Interviewer: A tryptophan sits on a strand of our target, a YbjN domain-containing protein from Alphaproteobacteria, on a surface that also carries several acidic side chains.

The target sequence is: MTVLNLSSDVSSDLPIDIVEQFVTGQGWHFRRVEDDEMAAEFRGKWCDYSLHFCWSQELSAFHFTCAFDIKIPVHKESEVSALLSLVNDRLWLGHFLIWQDEGIPMYRYSMPLRGSGISYEQIEDLMQTALAECEKYYPTFQYVVWGDKKPKDAVEAAISDPIGEA

The starting nanobody is: EVQLVESGGGLVQPGGSLRLSCAASGSISRYLLIAWYRQAPGKGRELVAGINTFDRTNYADSVKGRFTISRDNAKNTLYLQMNSLRPEDTAVYYCAFVRFDKALLDPVKYWGQGTLVTVSS

The predicted pose of the binder on its target:
Amino acid sequence: MTVLNLSSDVSSDLPIDIVEQFVTGQGWHFRRVEDDEMAAEFRGKWCDYSLHFCWSQELSAFHFTCAFDIKIPVHKESEVSALLSLVNDRLWLGHFLIWQDEGIPMYRYSMPLRGSGISYEQIEDLMQTALAECEKYYPTFQYVVWGDKKPKDAVEAAISDPIGEA
Amino acid sequence: EVQLVESGGGLVQPGGSLRLSCAASGSISRYLLIAWYRQAPGKGRELVAGINTFDRTNYADSVKGRFTISRDNAKNTLYLQMNSLRPEDTAVYYCAFVRFDKALLDPVKYWGQGTLVTVSS
Repeated sequence: MTVLNLSSDVSSDLPIDIVEQFVTGQGWHFRRVEDDEMAAEFRGKWCDYSLHFCWSQELSAFHFTCAFDIKIPVHKESEVSALLSLVNDRLWLGHFLIWQDEGIPMYRYSMPLRGSGISYEQIEDLMQTALAECEKYYPTFQYVVWGDKKPKDAVEAAISDPIGEA
Repeated sequence: EVQLVESGGGLVQPGGSLRLSCAASGSISRYLLIAWYRQAPGKGRELVAGINTFDRTNYADSVKGRFTISRDNAKNTLYLQMNSLRPEDTAVYYCAFVRFDKALLDPVKYWGQGTLVTVSS
């Protein structure tokens, strides 16, 4: 095994510092919880999404979630699990999950950064992609939970109706 | 590690009110979600009400309009005002604070000891 040399040029900037620059430029409401953790809000079409950003020094990893304002009732958990399978098959970046104890749907993305940092442009692209997926698939959770649609029908409705109709 | 102590439980008649408090040993403003759960006899623990760092609240359908969650960051205290109590509200009520564990990349909950609320006619 080759011994790895740590570069003296490794940036001391935390990824959360770059996130703060980004959310400030967007004018989003945010709170820096710790040097390596931030919460923010994004006012979207369907709800005020709860955003969470974290840097893990132990894993050298950036972690992002975007939570919905929907609570999945226990009796709908099986249907929503099937929905997650169908939706996640269509994603190229990140995935949706249910925060198990709270029953809250959320989008999650993690990226290891050992040997590199994260750029402002990467944060920008992540946010654009993640929030677009959240806006696209949020209604499928409503359809299944409150509309009694089967998961397949909910996804078909979402992909047949363009997001961003103004 | 935060220590949480609930108080305010007791015996109350249907239609009555109680106010639960959860005193924290440290700052509550740094937690992403702080919440009340309850566990009725023979049942699992369920979310009753939560409040996030931006004061957005959520409630179980069974308590909407009757219960109000609030917090006082200066006193490091979480509250649950329970009005129009019903026998089915009988349970042990727990406060829980959720933080993100950076080594696990996963949420972790800290629980209080619980306070018993009994609603009986």

How should we read the candidates?

Designer: Every structure and outcome here comes from computation, with nothing measured in an experiment. Each candidate alters the nanobody and is compared with the parent sequence, the best design so far. Numbering is sequential along each chain, without an antibody scheme, so that target tryptophan is Trp99.

Interviewer: What happens on changing lysine 102 to arginine, in CDR3?

Designer: It ranks worse. Lysine forms salt bridges with the target's Glu34, Asp36 and Glu37, whereas arginine keeps only the one to Asp36. The charge is unchanged, so the broader tip probably fits this acidic cluster less well.

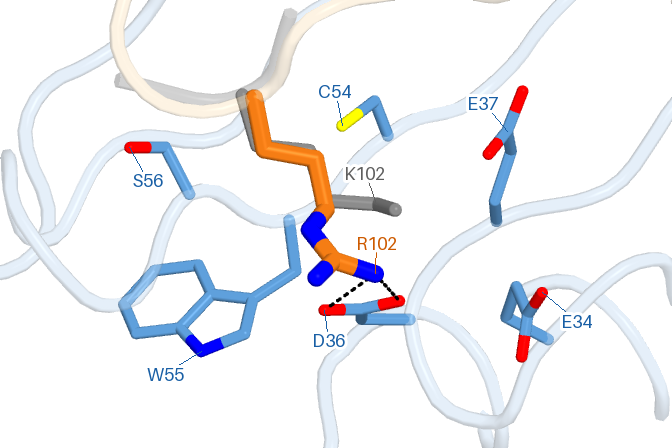
Lysine 102 (gray) to arginine (orange), with target residues in blue, including Glu34, Asp36 and Glu37. The close-ups each come from a single predicted structure, whose polar contacts are dashed; the text goes by what most predictions agree on, which may be fewer bonds.

Interviewer: And arginine 30 to threonine in CDR1, with threonine 53 to isoleucine in CDR2?

Designer: The pair is predicted to be tolerated, ranking about level, and the parent sequence stays. Position 30 gives up its salt bridge to target Glu34, while Ile53 keeps a backbone hydrogen bond to target Arg31 and adds packing there. Losses and gains may offset each other.

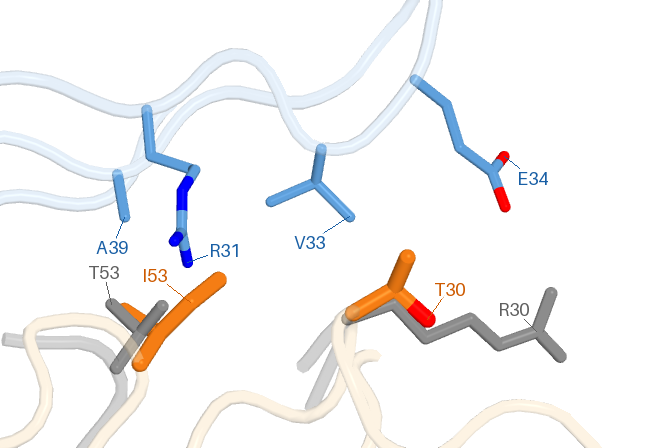
Arginine 30 to threonine and threonine 53 to isoleucine, near target Arg31, Val33 and Glu34.

Interviewer: What about arginine 56 to proline in CDR2, with leucine 105 to isoleucine in CDR3?

Designer: That is computed to be highly unfavorable. In the parent, Arg56 pairs with target Glu41 and Asp48, and Leu105 rests against target Ser56, Leu59 and His63. The candidate cannot be placed reliably, so neither substitution can be singled out.

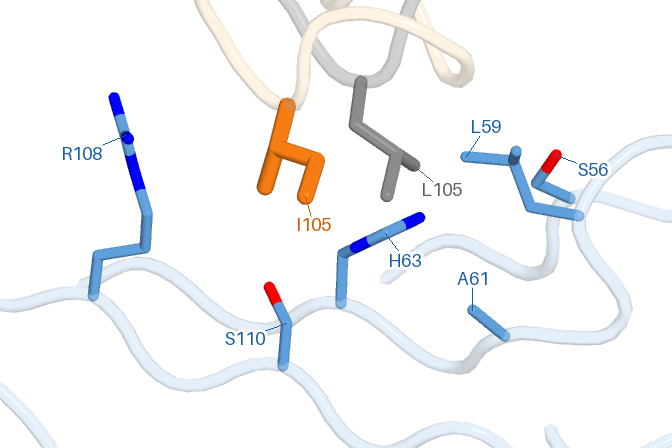
Leucine 105 to isoleucine, beside target Ser56, Leu59 and His63.

Interviewer: Arginine 30 to glycine, together with phenylalanine 54 to proline in CDR2?

Designer: This is a far poorer predicted binder, with no dependable docking arrangement. Phe54 had covered target residues 29 to 31 and 39 to 41. Proline may sacrifice that packing and distort the loop, though glycine could also loosen CDR1.

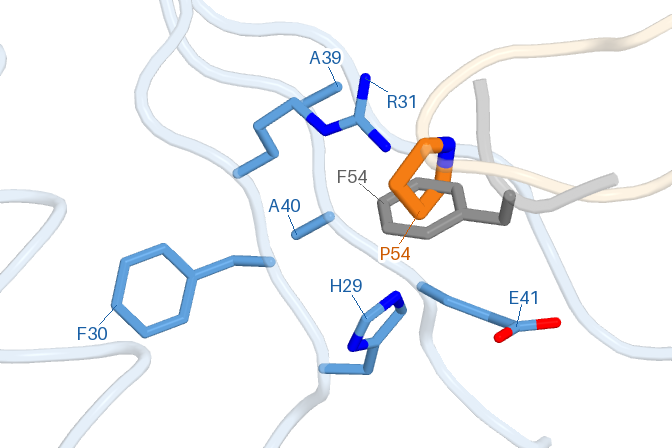
Phenylalanine 54 to proline, near target Phe30, Arg31 and Glu41.

Interviewer: How does arginine 30 to proline fare alone?

Designer: It is predicted to improve binding and enters the parent sequence. The salt bridge to target Glu34 gives way to packing against target Val33, and the binder's Lys109 loses its bridge to target Asp101. Proline's nonpolar ring plausibly suits valine and may steady the loop.

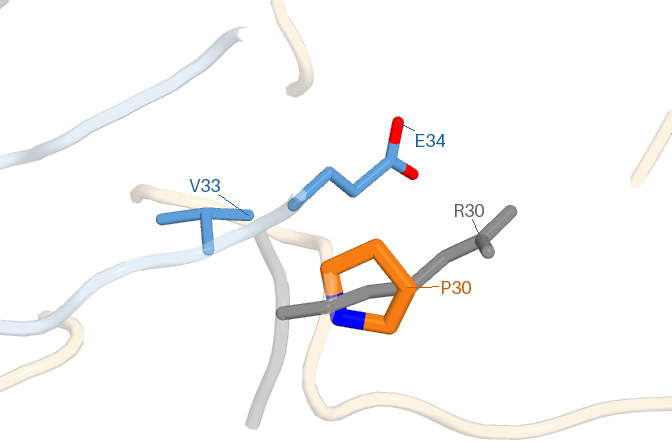
Arginine 30 to proline, beside target Val33 and Glu34.

Interviewer: From there, proline 30 to alanine with leucine 105 to methionine?

Designer: The combination ranks worse. Alanine only grazes the target where proline lay against Val33. Methionine keeps leucine's contacts with target Leu59 and His63 and adds Ser56 and Ala61. Lost proline packing or methionine's flexibility could be responsible.

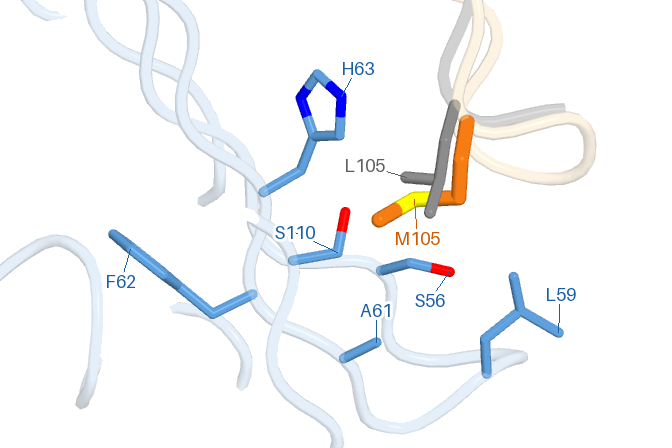
Leucine 105 to methionine, among target Ser56, Leu59, Ala61 and His63.

Interviewer: What does lysine 102 to glycine do?

Designer: It is predicted to be severely damaging, and the modelled complex becomes uncertain. Glycine has no side chain to reach the target's three acids or lie against Cys54, which suggests that lysine is an anchor.

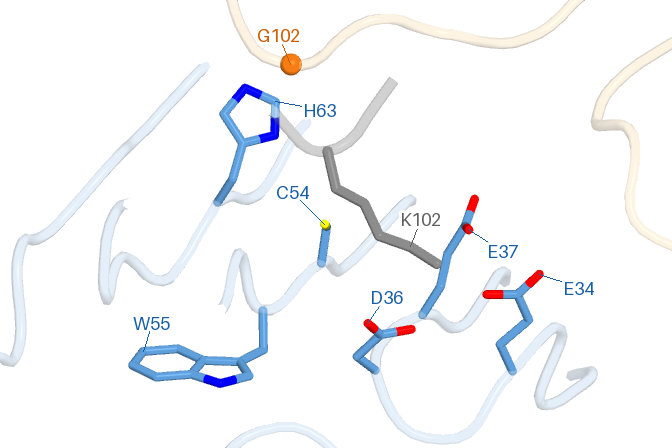
Lysine 102 to glycine, overlaid on the parent's pose near target Glu34, Asp36 and Glu37.

Interviewer: And leucine 32 to methionine in CDR1, with lysine 102 to proline?

Designer: This ranks far worse, without a trustworthy placement. Leu32 has no consistent target contact in the parent, whereas Lys102 holds three salt bridges. Given the glycine result, losing lysine is the likelier cause.

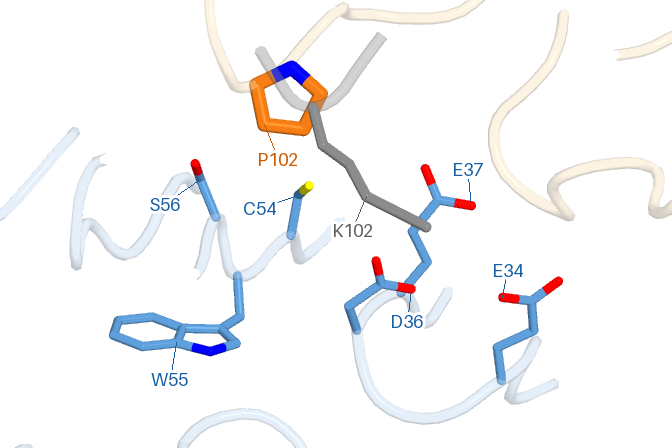
Lysine 102 to proline, near target Glu34, Asp36, Glu37 and Cys54.

Interviewer: How about arginine 56 to leucine, with alanine 103 to valine in CDR3?

Designer: Together they are predicted to impair binding. Leucine loses the salt bridge to target Glu41 and finds no steady partner. Valine settles against target Glu58, which alanine only brushed. The lost bridge may outweigh both that gain and relief from the like charge of target Arg43.

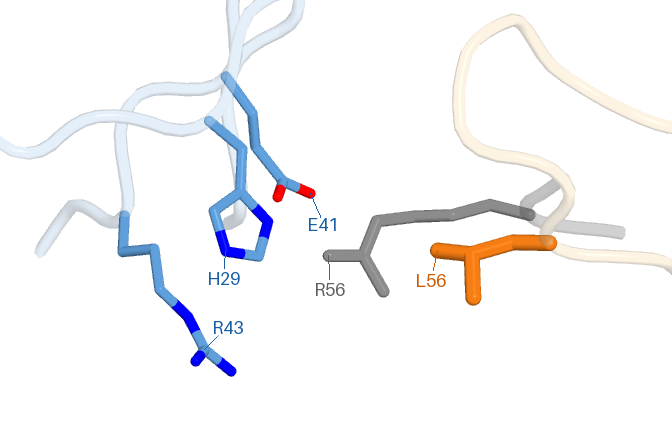
Arginine 56 to leucine, near target His29, Glu41 and Arg43.

Interviewer: Phenylalanine 100 to isoleucine, in CDR3?

Designer: It is computed to be unfavorable. Both side chains touch target His52, Cys54 and His63, so the contacts do not explain it. A flat ring may simply fit better against the histidines.

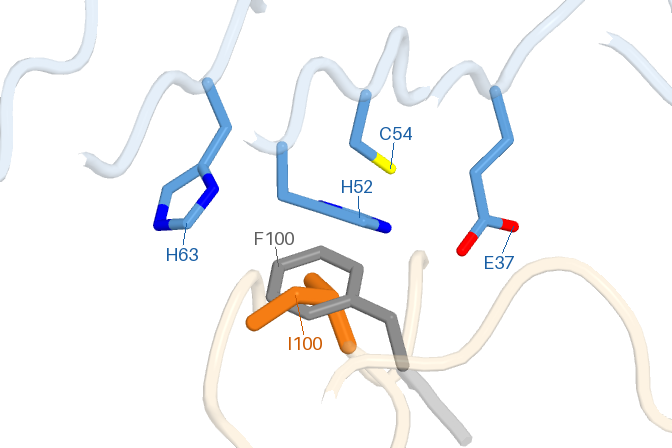
Phenylalanine 100 to isoleucine, beside target His52, Cys54 and His63.

Interviewer: What about phenylalanine 54 to leucine, with proline 107 to phenylalanine in CDR3?

Designer: This is a better predicted binder, and both substitutions carry forward. Proline touched only target Trp99, while Phe107 also reaches His52, Thr65 and Met106. Leu54 retains much of the old patch, and the binder's Asp55 gains a salt bridge to target Arg31. Fuller packing around Trp99 is a plausible reason, though neither change is isolated.

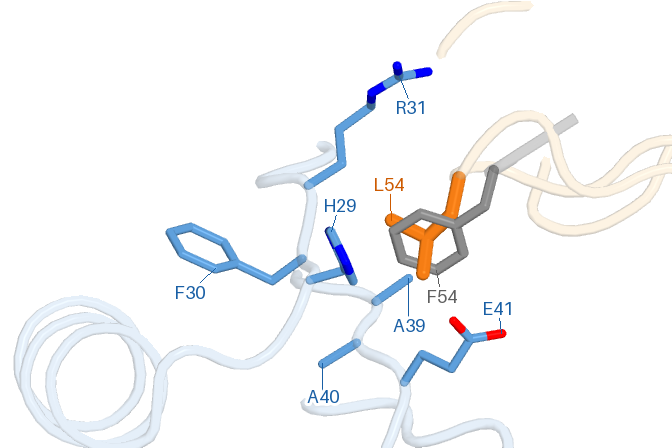
Phenylalanine 54 to leucine, near target Phe30, Arg31, Ala40 and Glu41.

Interviewer: Then alanine 103 to tyrosine, with phenylalanine 107 to leucine?

Designer: The pair is predicted to impair binding greatly, leaving no reliable complex. Leucine may cover the target's Trp99 patch less fully, or tyrosine may crowd target Glu58 and Leu59, which alanine skimmed.

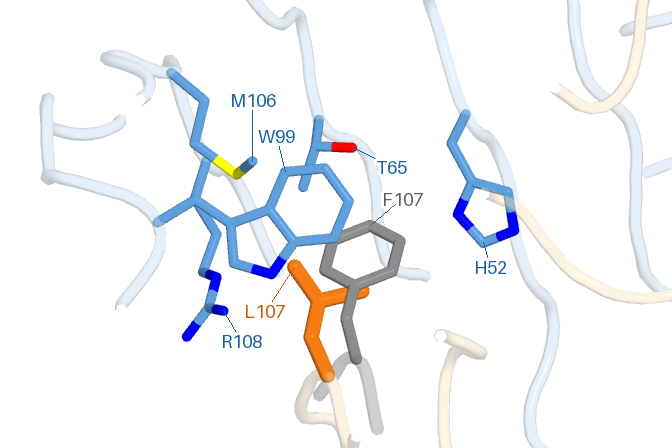
Phenylalanine 107 to leucine, among target His52, Thr65, Trp99 and Met106.

Interviewer: And leucine 105 to isoleucine with aspartate 106 to tryptophan, both in CDR3?

Designer: That ranks far worse. Isoleucine keeps the packing with target Leu59 and His63. Tryptophan spreads over target residues including Leu97, Trp99 and Met106, but forfeits aspartate's salt bridge to target Arg108. The binder's Lys102 also loses its links to target Glu37 and Ser56, so the added bulk may displace the loop.

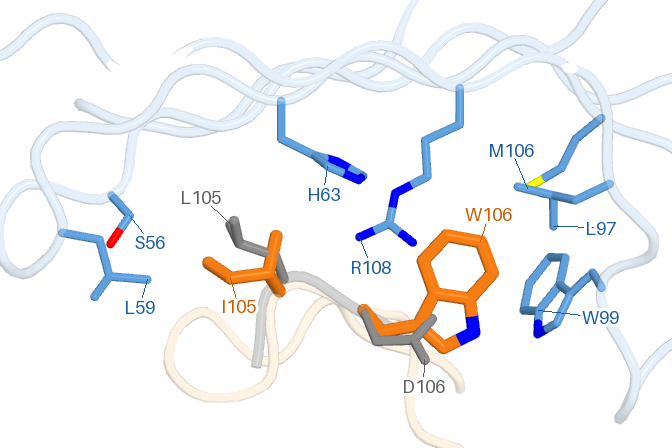
Leucine 105 to isoleucine and aspartate 106 to tryptophan, near target His63, Trp99 and Arg108.

Interviewer: What of proline 30 to threonine with isoleucine 34 to methionine, both in CDR1?

Designer: They are computed to be favorable and join the parent sequence. Proline is by now only brushing the target, whereas threonine lies against its Glu34. Binder position 34 makes no steady target contact either way, but neighboring Leu33 gains packing with target Trp99, while polar links to target Glu102 and Arg31 are lost. CDR1 may be settling differently, through either substitution.

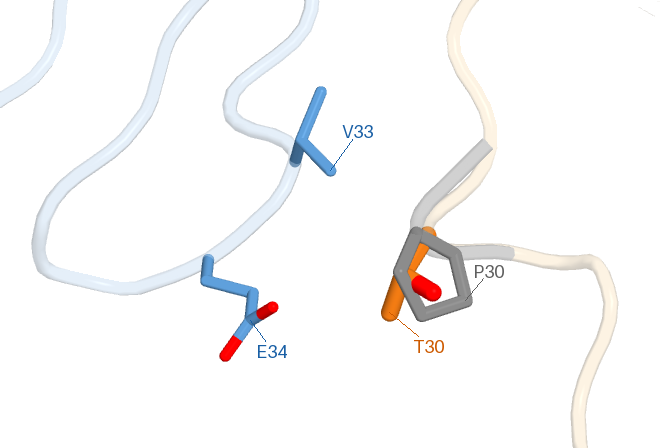
Proline 30 to threonine, beside target Val33 and Glu34.

Interviewer: Leucine 33 to histidine in CDR1, with phenylalanine 107 to isoleucine?

Designer: This is predicted to be very damaging, and no convincing placement emerges. Both original residues touch target Trp99. A more polar histidine and a smaller, branched isoleucine probably cover its ring poorly.

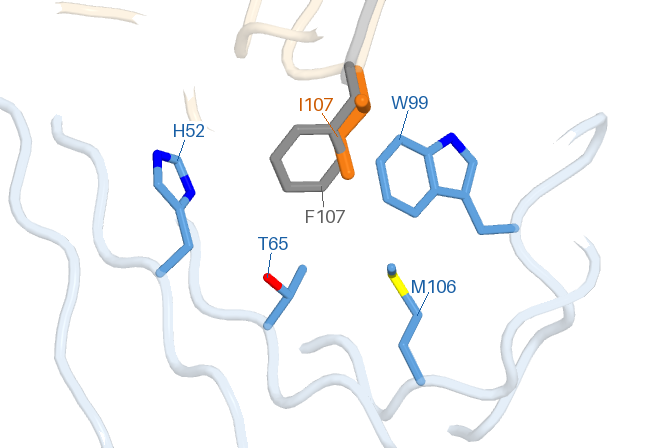
Phenylalanine 107 to isoleucine, near target His52, Thr65, Trp99 and Met106.

Interviewer: Which design comes out best overall?

Designer: The one carrying Thr30, Met34, Leu54 and Phe107. It ranks far better than the start, and its interface is predicted with confidence.

Its sequence is: EVQLVESGGGLVQPGGSLRLSCAASGSISTYLLMAWYRQAPGKGRELVAGINTLDRTNYADSVKGRFTISRDNAKNTLYLQMNSLRPEDTAVYYCAFVRFDKALLDFVKYWGQGTLVTVSS

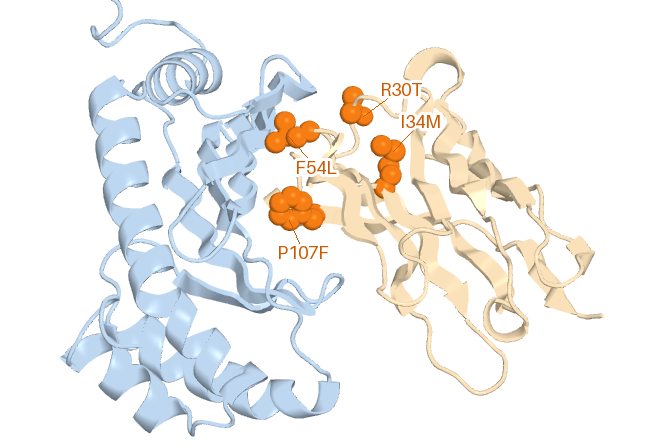
The final complex, with the target pale blue, the binder pale orange and side chains that differ from the start as orange spheres.

Interviewer: So what does this target want from a binder?

Designer: The predictions favor matched charges around a nonpolar center. The clearest preference is lysine at binder position 102, facing target Glu34, Asp36 and Glu37, where even arginine falls short. Phenylalanine is preferred over isoleucine at 100, against target His52, Cys54 and His63.

Paired substitutions give less direct support for the binder's Phe107 and Leu33 over target Trp99, Leu105 beside target Leu59, and Arg56 and Asp106 opposite target Glu41 and Arg108, respectively. Binder position 54 accommodates leucine or phenylalanine, and position 30 accepts proline or threonine.

The predictions argue against removing those charge pairs, putting proline at 54, 56 or 102, and shrinking the CDR3 aromatics. They also disfavor added bulk when its new contacts come at the expense of the loop's salt bridges.